Side-chain replacements in a minibinder against a gecko extracellular fatty acid-binding protein-like target

The binder covers a surface formed by a short helical segment, several strands and their connecting loops, where nonpolar side chains lie among polar and charged ones. The target is the extracellular fatty acid-binding protein-like protein of Gekkota, or possibly one domain of it, and the binder is a helical minibinder of 69 residues. All structures are computed, and whether a replacement strengthens, weakens or maintains binding is likewise calculated rather than measured.

Target sequence: MKVWLLGLGLALLCSVHAQIECSGNERLIEGTWHVIALASNCDHFLKNKDSMKMVTASLSITGEGKFRVTSNFPTPNGCKKVVMDFQQTENGMYTRTSDMGKETIEIVKSNCKDYAISSVKIERGDKTSTHVVLYSKDREVSQEIAQEFKAVVESKGLTSDQTVFFPPEVACENVE

Starting binder sequence: MSDEEALKKLESMYAEAVNGNMDAMEMIFLPYGMDLEFAGKKNPSDELKEKFEKLMKKYEEYFQKRLNS

Predicted structure:
Amino acid sequence: MKVWLLGLGLALLCSVHAQIECSGNERLIEGTWHVIALASNCDHFLKNKDSMKMVTASLSITGEGKFRVTSNFPTPNGCKKVVMDFQQTENGMYTRTSDMGKETIEIVKSNCKDYAISSVKIERGDKTSTHVVLYSKDREVSQEIAQEFKAVVESKGLTSDQTVFFPPEVACENVE
Amino acid sequence: MSDEEALKKLESMYAEAVNGNMDAMEMIFLPYGMDLEFAGKKNPSDELKEKFEKLMKKYEEYFQKRLNS
Repeated sequence: MKVWLLGLGLALLCSVHAQIECSGNERLIEGTWHVIALASNCDHFLKNKDSMKMVTASLSITGEGKFRVTSNFPTPNGCKKVVMDFQQTENGMYTRTSDMGKETIEIVKSNCKDYAISSVKIERGDKTSTHVVLYSKDREVSQEIAQEFKAVVESKGLTSDQTVFFPPEVACENVE
Repeated sequence: MSDEEALKKLESMYAEAVNGNMDAMEMIFLPYGMDLEFAGKKNPSDELKEKFEKLMKKYEEYFQKRLNS
């Protein structure tokens, strides 16, 4: 399994997970999602963020509360595929635990159709890192959605210098 | 930057990962940084290319092991 996109492959099911704005239609969440923007305090992200390209991920439902995210990450050396499985633990919350930490994903806002804003917390020992991700089924979002994302970034203690809106360049092909 | 300097930098990045202080997000982004560092090296020797490929393979195996533990 390729490993470059574990954090970026944490796309979420907003319509299944009982956000008040989402009616349950699990099949609407399946398919291709693009990472439009990312904010993070991870040093390795911050060093490289301005040269990163848009990530594309495919989300599929593999069982009740179980989801598989297949991400295609563009690098200078080609496209890297990563497959990750997640489990819903409660309304709008998803987790994956390993010896690299407990990853908790919260859907902060979504229209349950074509965009979502998530917050990712990774806890390992007494260290915690925070990330905010903007997903869309399109390669761009409206200015209103971009501003909603920026507000969430600020609410999580992250800054514009820790944020990238990725160029809408041709990314790696859709994953299945 | 010489091939020797480039290799030392890449090996230092690998050593940071295997010291066990990285969380999942750090582990995810590290190989991207290593790929960019290698891509920035002009006229790499065949020896440097081989050593880089071996180092990346070691990292991928290490990370996969940790994902499954």

Each variant is compared with its parent, the best design up to that point. All replacements are in the binder.

Glu26→Asp, in the second helix, is computed to be strongly favorable. Glutamate rests against target Cys42, whereas aspartate packs against and hydrogen-bonds to target His44 and forms a salt bridge with target Lys127. Nearby, binder Asn21 gains hydrogen bonds to target Arg124 and Lys127, while binder Gly20 loses its bond to Arg124. The shorter side chain appears to place the carboxylate better among these polar partners. This variant becomes the parent.

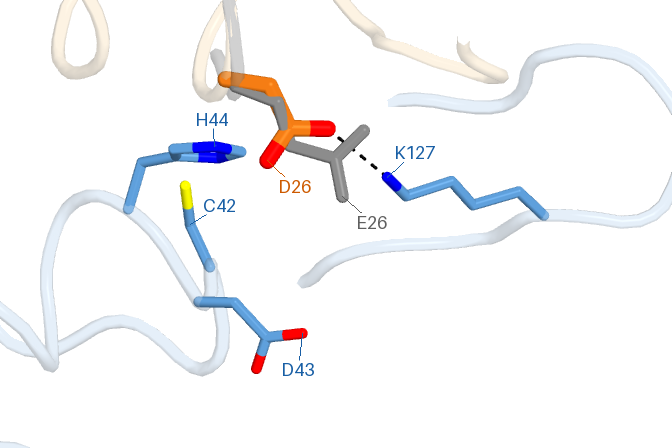
Glu26→Asp with target Cys42, Asp43, His44 and Lys127, showing the old side chain in gray, the new one in orange and target residues in blue. Throughout, dashed lines are the polar contacts of just the one model drawn; the text goes by what most predictions agree on, which may be fewer bonds.

Asp35→Ala, farther along the same helix, is computed to be strongly unfavorable. Aspartate hydrogen-bonds to Thr75 and Asn77 in a target loop, while the alanine methyl group only touches target Pro76. Binder Asp26 also loses its bond to target His44, so removing the carboxylate may disturb the fit well beyond this loop. The parent is retained.

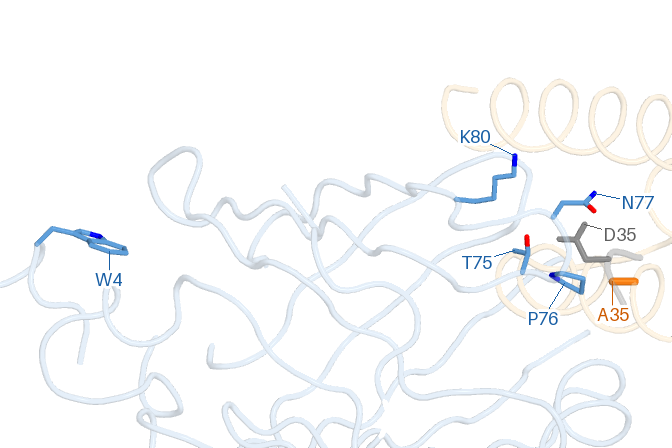
Asp35→Ala with target Thr75, Pro76, Asn77 and Lys80.

Together, Asp35→Thr and Arg66→Lys are computed to be highly unfavorable, and neither is kept. Threonine makes no lasting contact with the target. Lysine, in the third helix, preserves the arginine's salt bridge to target Asp99 and its packing against target Met100. The alanine result makes position 35 the likelier cause, although this pair cannot separate the two.

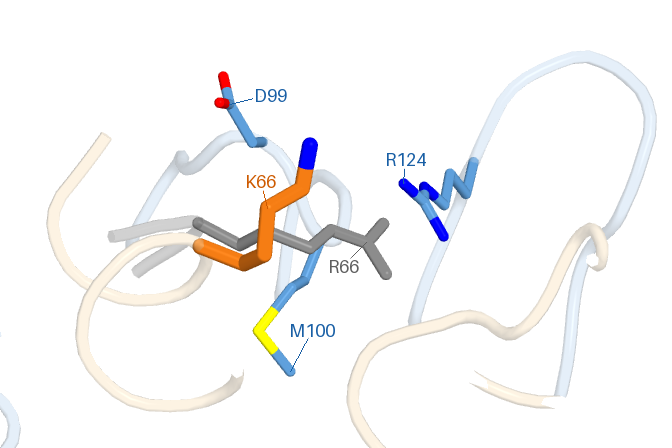
Arg66→Lys with target Asp99, Met100 and Arg124.

Glu53→Lys is computed to be neutral. Neither side chain at this third-helix position engages the target consistently, which probably explains why reversing the charge matters so little. The parent stays as it is.

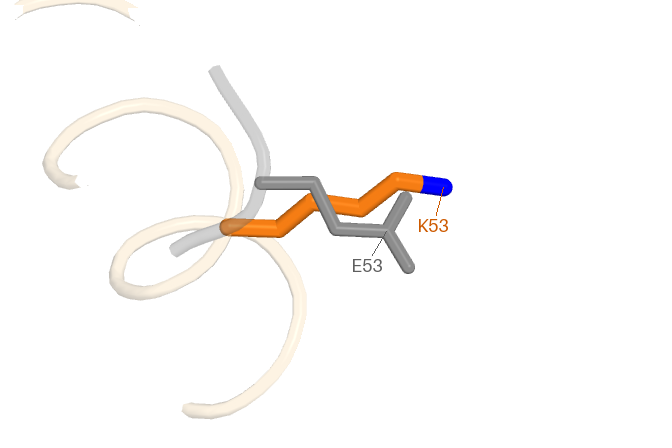
Glu53→Lys, with no target residue near enough to be drawn.

The combination of Pro31→Ala and Tyr59→Leu is also computed to be neutral and is not adopted. These positions, in the second and third helices, have no persistent target contact before or after replacement. Binder Asn21 loses its contacts with target Lys127, suggesting that these are dispensable.

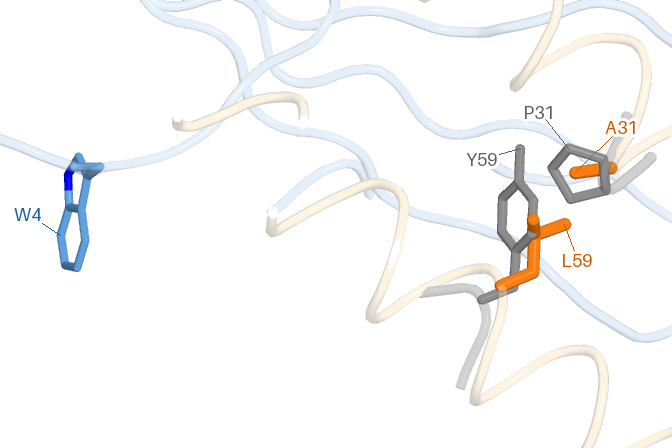
Pro31→Ala and Tyr59→Leu with target Trp4.

For Phe63→Ile, in the third helix, the change is computed to be unfavorable. The aromatic ring lies against target Met100, but the shorter, β-branched isoleucine finds no steady partner. Hydrogen bonds from binder Asn21 to target Arg124 and from binder Arg66 to the target Asp99 backbone also disappear, so the cost may reflect a wider adjustment. Phe63 stays in the parent.

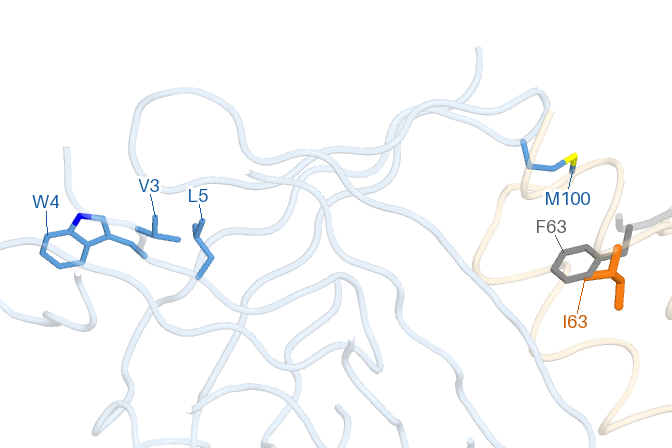
Phe63→Ile with target Val3, Trp4, Leu5 and Met100.

A variant carrying Ala24→Phe and Asp26→Glu is computed to be strongly unfavorable. At the start of the second helix, alanine shares a backbone hydrogen bond with target Met100; phenylalanine instead packs against target Met84, Met100, Glu103 and Ile122. Glutamate returns to target Cys42, giving up His44 and Lys127, and the binder shifts on the target. Undoing the earlier gain at position 26 could account for the result, leaving the effect of phenylalanine unknown. Both replacements are discarded.

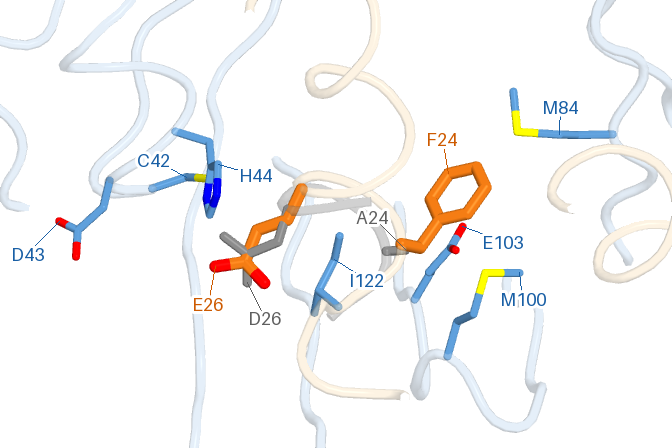
Ala24→Phe and Asp26→Glu with target Cys42, His44, Met84, Met100, Glu103 and Ile122.

Ala24→Pro is computed to be favorable. Proline has no amide hydrogen, and the backbone bond to target Met100 is lost, but its ring packs against target Met100 and Ile122. Binder Asn21 moves from target Lys127 to closer contact with Arg124. Proline is well tolerated at the start of a helix and may stiffen this one while supplying a compact nonpolar surface. The new parent carries Pro24 and Asp26.

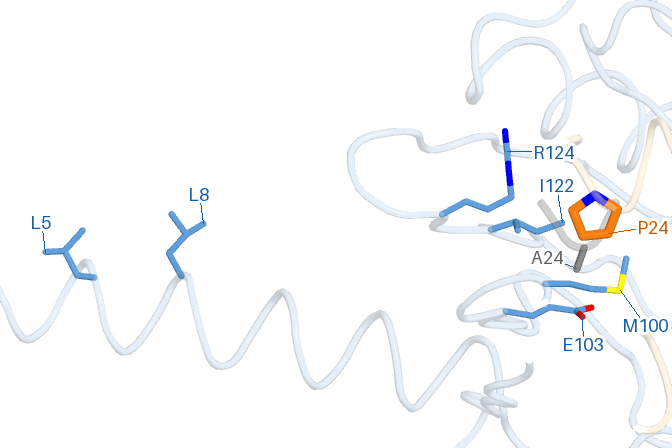
Ala24→Pro with target Met100, Glu103, Ile122 and Arg124.

When Pro24→Asp is combined with Glu60→Asp, the result is computed to be highly unfavorable. Asp24 still touches target Met100, but it loses Ile122 and brings a negative charge close to target Glu103. In the third helix, Glu60 hydrogen-bonds to target Thr75 and Asn77 and pairs with target Lys80, whereas the shorter Asp60 keeps only the salt bridge. Repulsion, lost reach or both could be responsible, and the parent is unchanged.

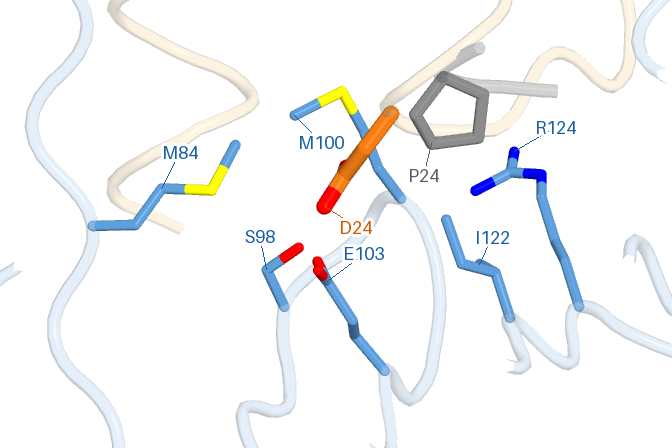
Pro24→Asp with target Met100, Glu103, Ile122 and Arg124.

Met56→Glu, also in the third helix, is computed to be strongly unfavorable. Packing against target Pro76 gives way to a hydrogen bond with target Asn77. Binder Met25 and Ile28 also lose contact with target Leu38 and Met52, respectively. One hydrogen bond apparently cannot repay the loss of nonpolar packing and the cost of partly shielding a charge from water. Met56 is retained.

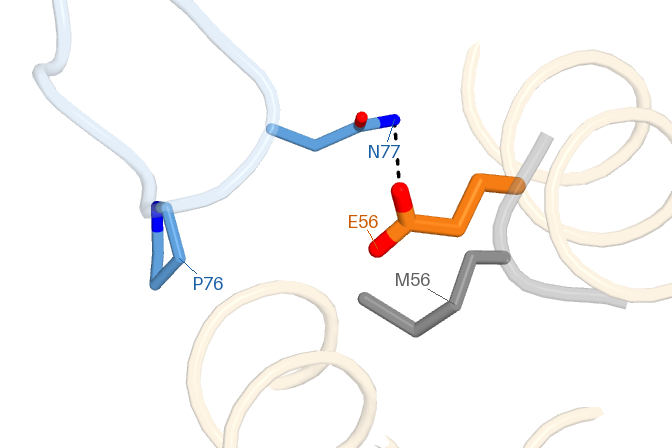
Met56→Glu with target Pro76 and Asn77.

Asp26→Trp is computed to be highly unfavorable. In the current parent, the aspartate hydrogen-bonds to the backbone of target Asp43, His44 and Phe45, as expected of a carboxylate capping the start of a helix. With tryptophan, no reliable binding arrangement is predicted. The bulky indole cannot accept those bonds and probably does not fit, and Asp26 remains.

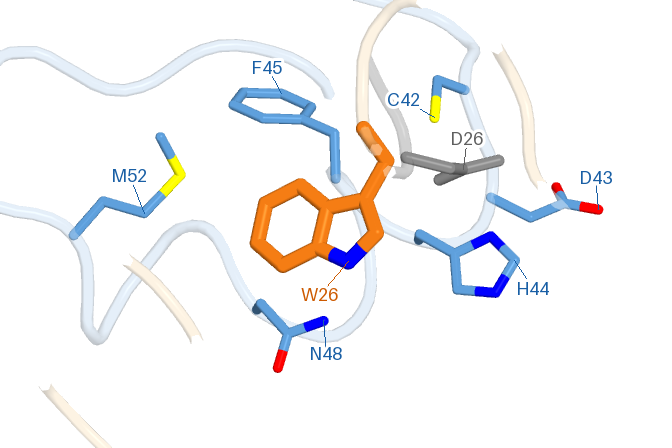
Asp26→Trp with target Cys42, Asp43, His44 and Phe45.

Glu53→Lys with Phe63→Met is computed to be favorable. Position 53 still has no steady target contact, and Met63 leaves target Met100 and only grazes target Thr75. Elsewhere, binder Tyr32 gains a hydrogen bond to the Thr75 backbone, binder Glu60 packs against Thr75, and the backbone of binder Gly33 bonds to target Asn48. Lys53 alone was neutral in an earlier parent, which points tentatively to methionine. Its flexible, unbranched chain may let neighbors settle in a way that isoleucine does not. Both replacements enter the parent.

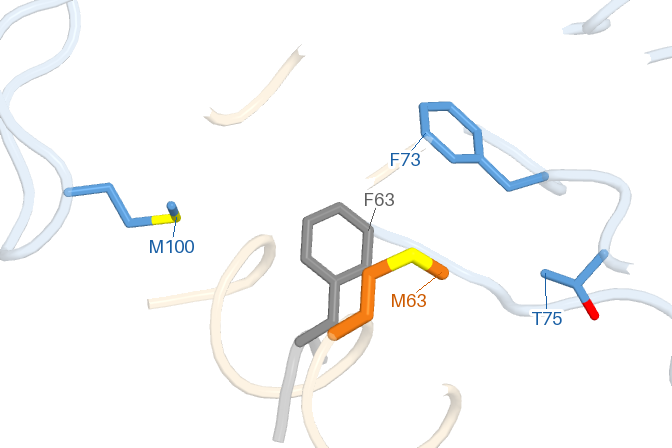
Phe63→Met with target Phe73, Thr75 and Met100.

Asp35→Ser is computed to be strongly unfavorable and is dropped. In this parent aspartate simply packs against target Pro76, as does serine, so the local contacts do not explain the loss. Farther away, binder Asp23 and Met25 lose their packing against target Arg124 and Leu38, respectively. Aspartate therefore seems to contribute more than the hydrogen bonds it made earlier, perhaps through its charge.

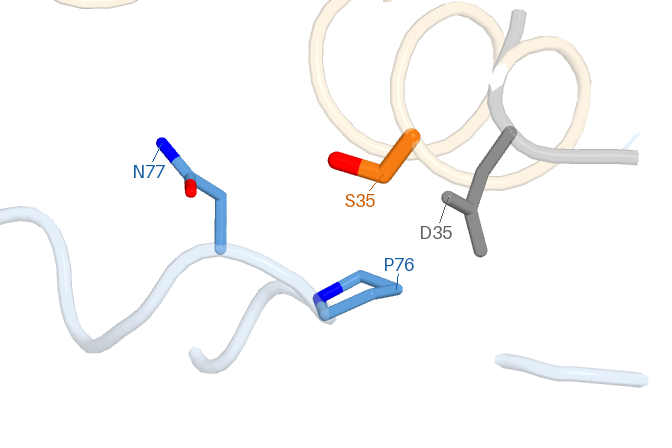
Asp35→Ser with target Pro76 and Asn77.

On its own, Arg66→Lys is computed to be neutral, and arginine is kept. Both residues form a salt bridge with target Asp99 and lie against target Met100, so a long cationic side chain appears sufficient. This supports attributing the earlier loss with Thr35 and Lys66 to the threonine, although the parent differs.

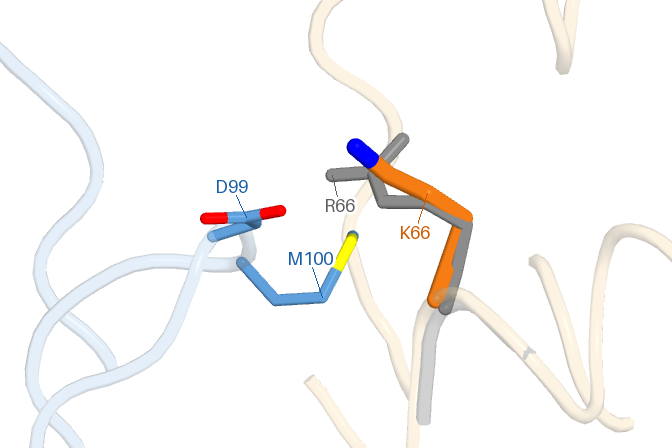
Arg66→Lys with target Asp99 and Met100.

The pair Met34→Ala and Met63→Phe is computed to be highly unfavorable. Position 34, in the second helix, has no regular target contact in either form. Phe63 regains target Met100, while binder Tyr32 and Glu60 lose their recently gained contacts with target Thr75. This fits a preference for Met63, but shortening Met34 may also weaken the binder's own packing, and the two effects are not separated. Neither replacement is kept.

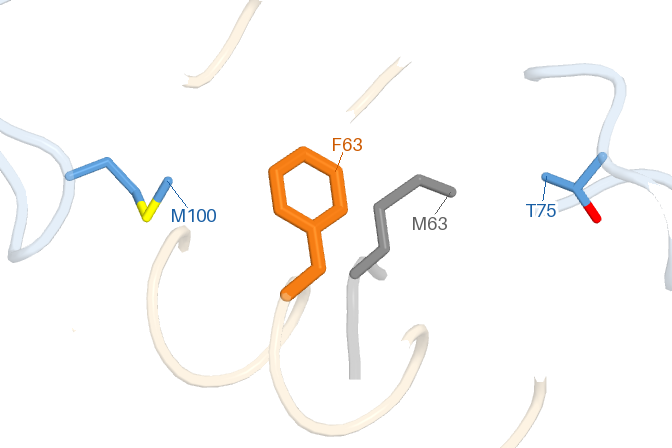
Met63→Phe with target Thr75 and Met100.

The best design overall carries Ala24→Pro, Glu26→Asp, Glu53→Lys and Phe63→Met. It is computed to be far more favorable than the starting binder, and its interface is predicted with confidence.

Final binder sequence: MSDEEALKKLESMYAEAVNGNMDPMDMIFLPYGMDLEFAGKKNPSDELKEKFKKLMKKYEEYMQKRLNS

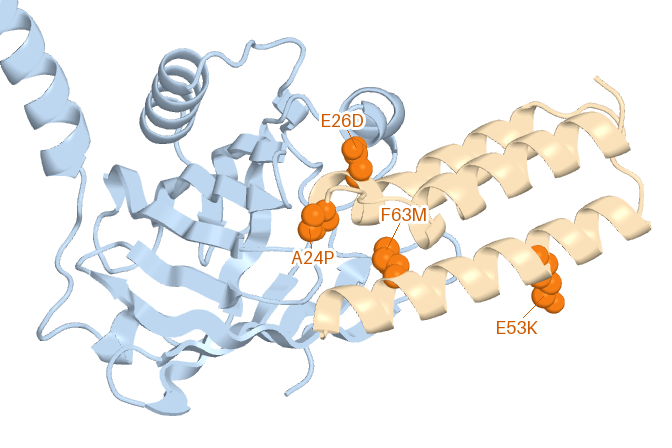
The final complex, with the target in pale blue, the binder in pale orange and the side chains that differ from the start as orange spheres.

Against this target, the predictions favor a short carboxylate at binder position 26 to cap the target backbone from Asp43 to Phe45, and a compact proline at 24 against target Met100 and Ile122. Beside the target loop from Thr75 to Asn77, they favor aspartate at 35, nonpolar methionine at 56 and, less certainly, the reach of glutamate at 60 and flexible methionine at 63. Either arginine or lysine serves at 66 opposite target Asp99, and position 53 tolerates either charge. Binder Met25, Ile28, Phe29 and Tyr32 supply much of the modelled packing around target Leu38, Phe45, Met52 and Phe73, although they are not varied here. The predictions argue against longer or bulkier residues at 26, small uncharged residues at 35, a carboxylate at 56, isoleucine at 63 and, probably, a negative charge at 24 near target Glu103.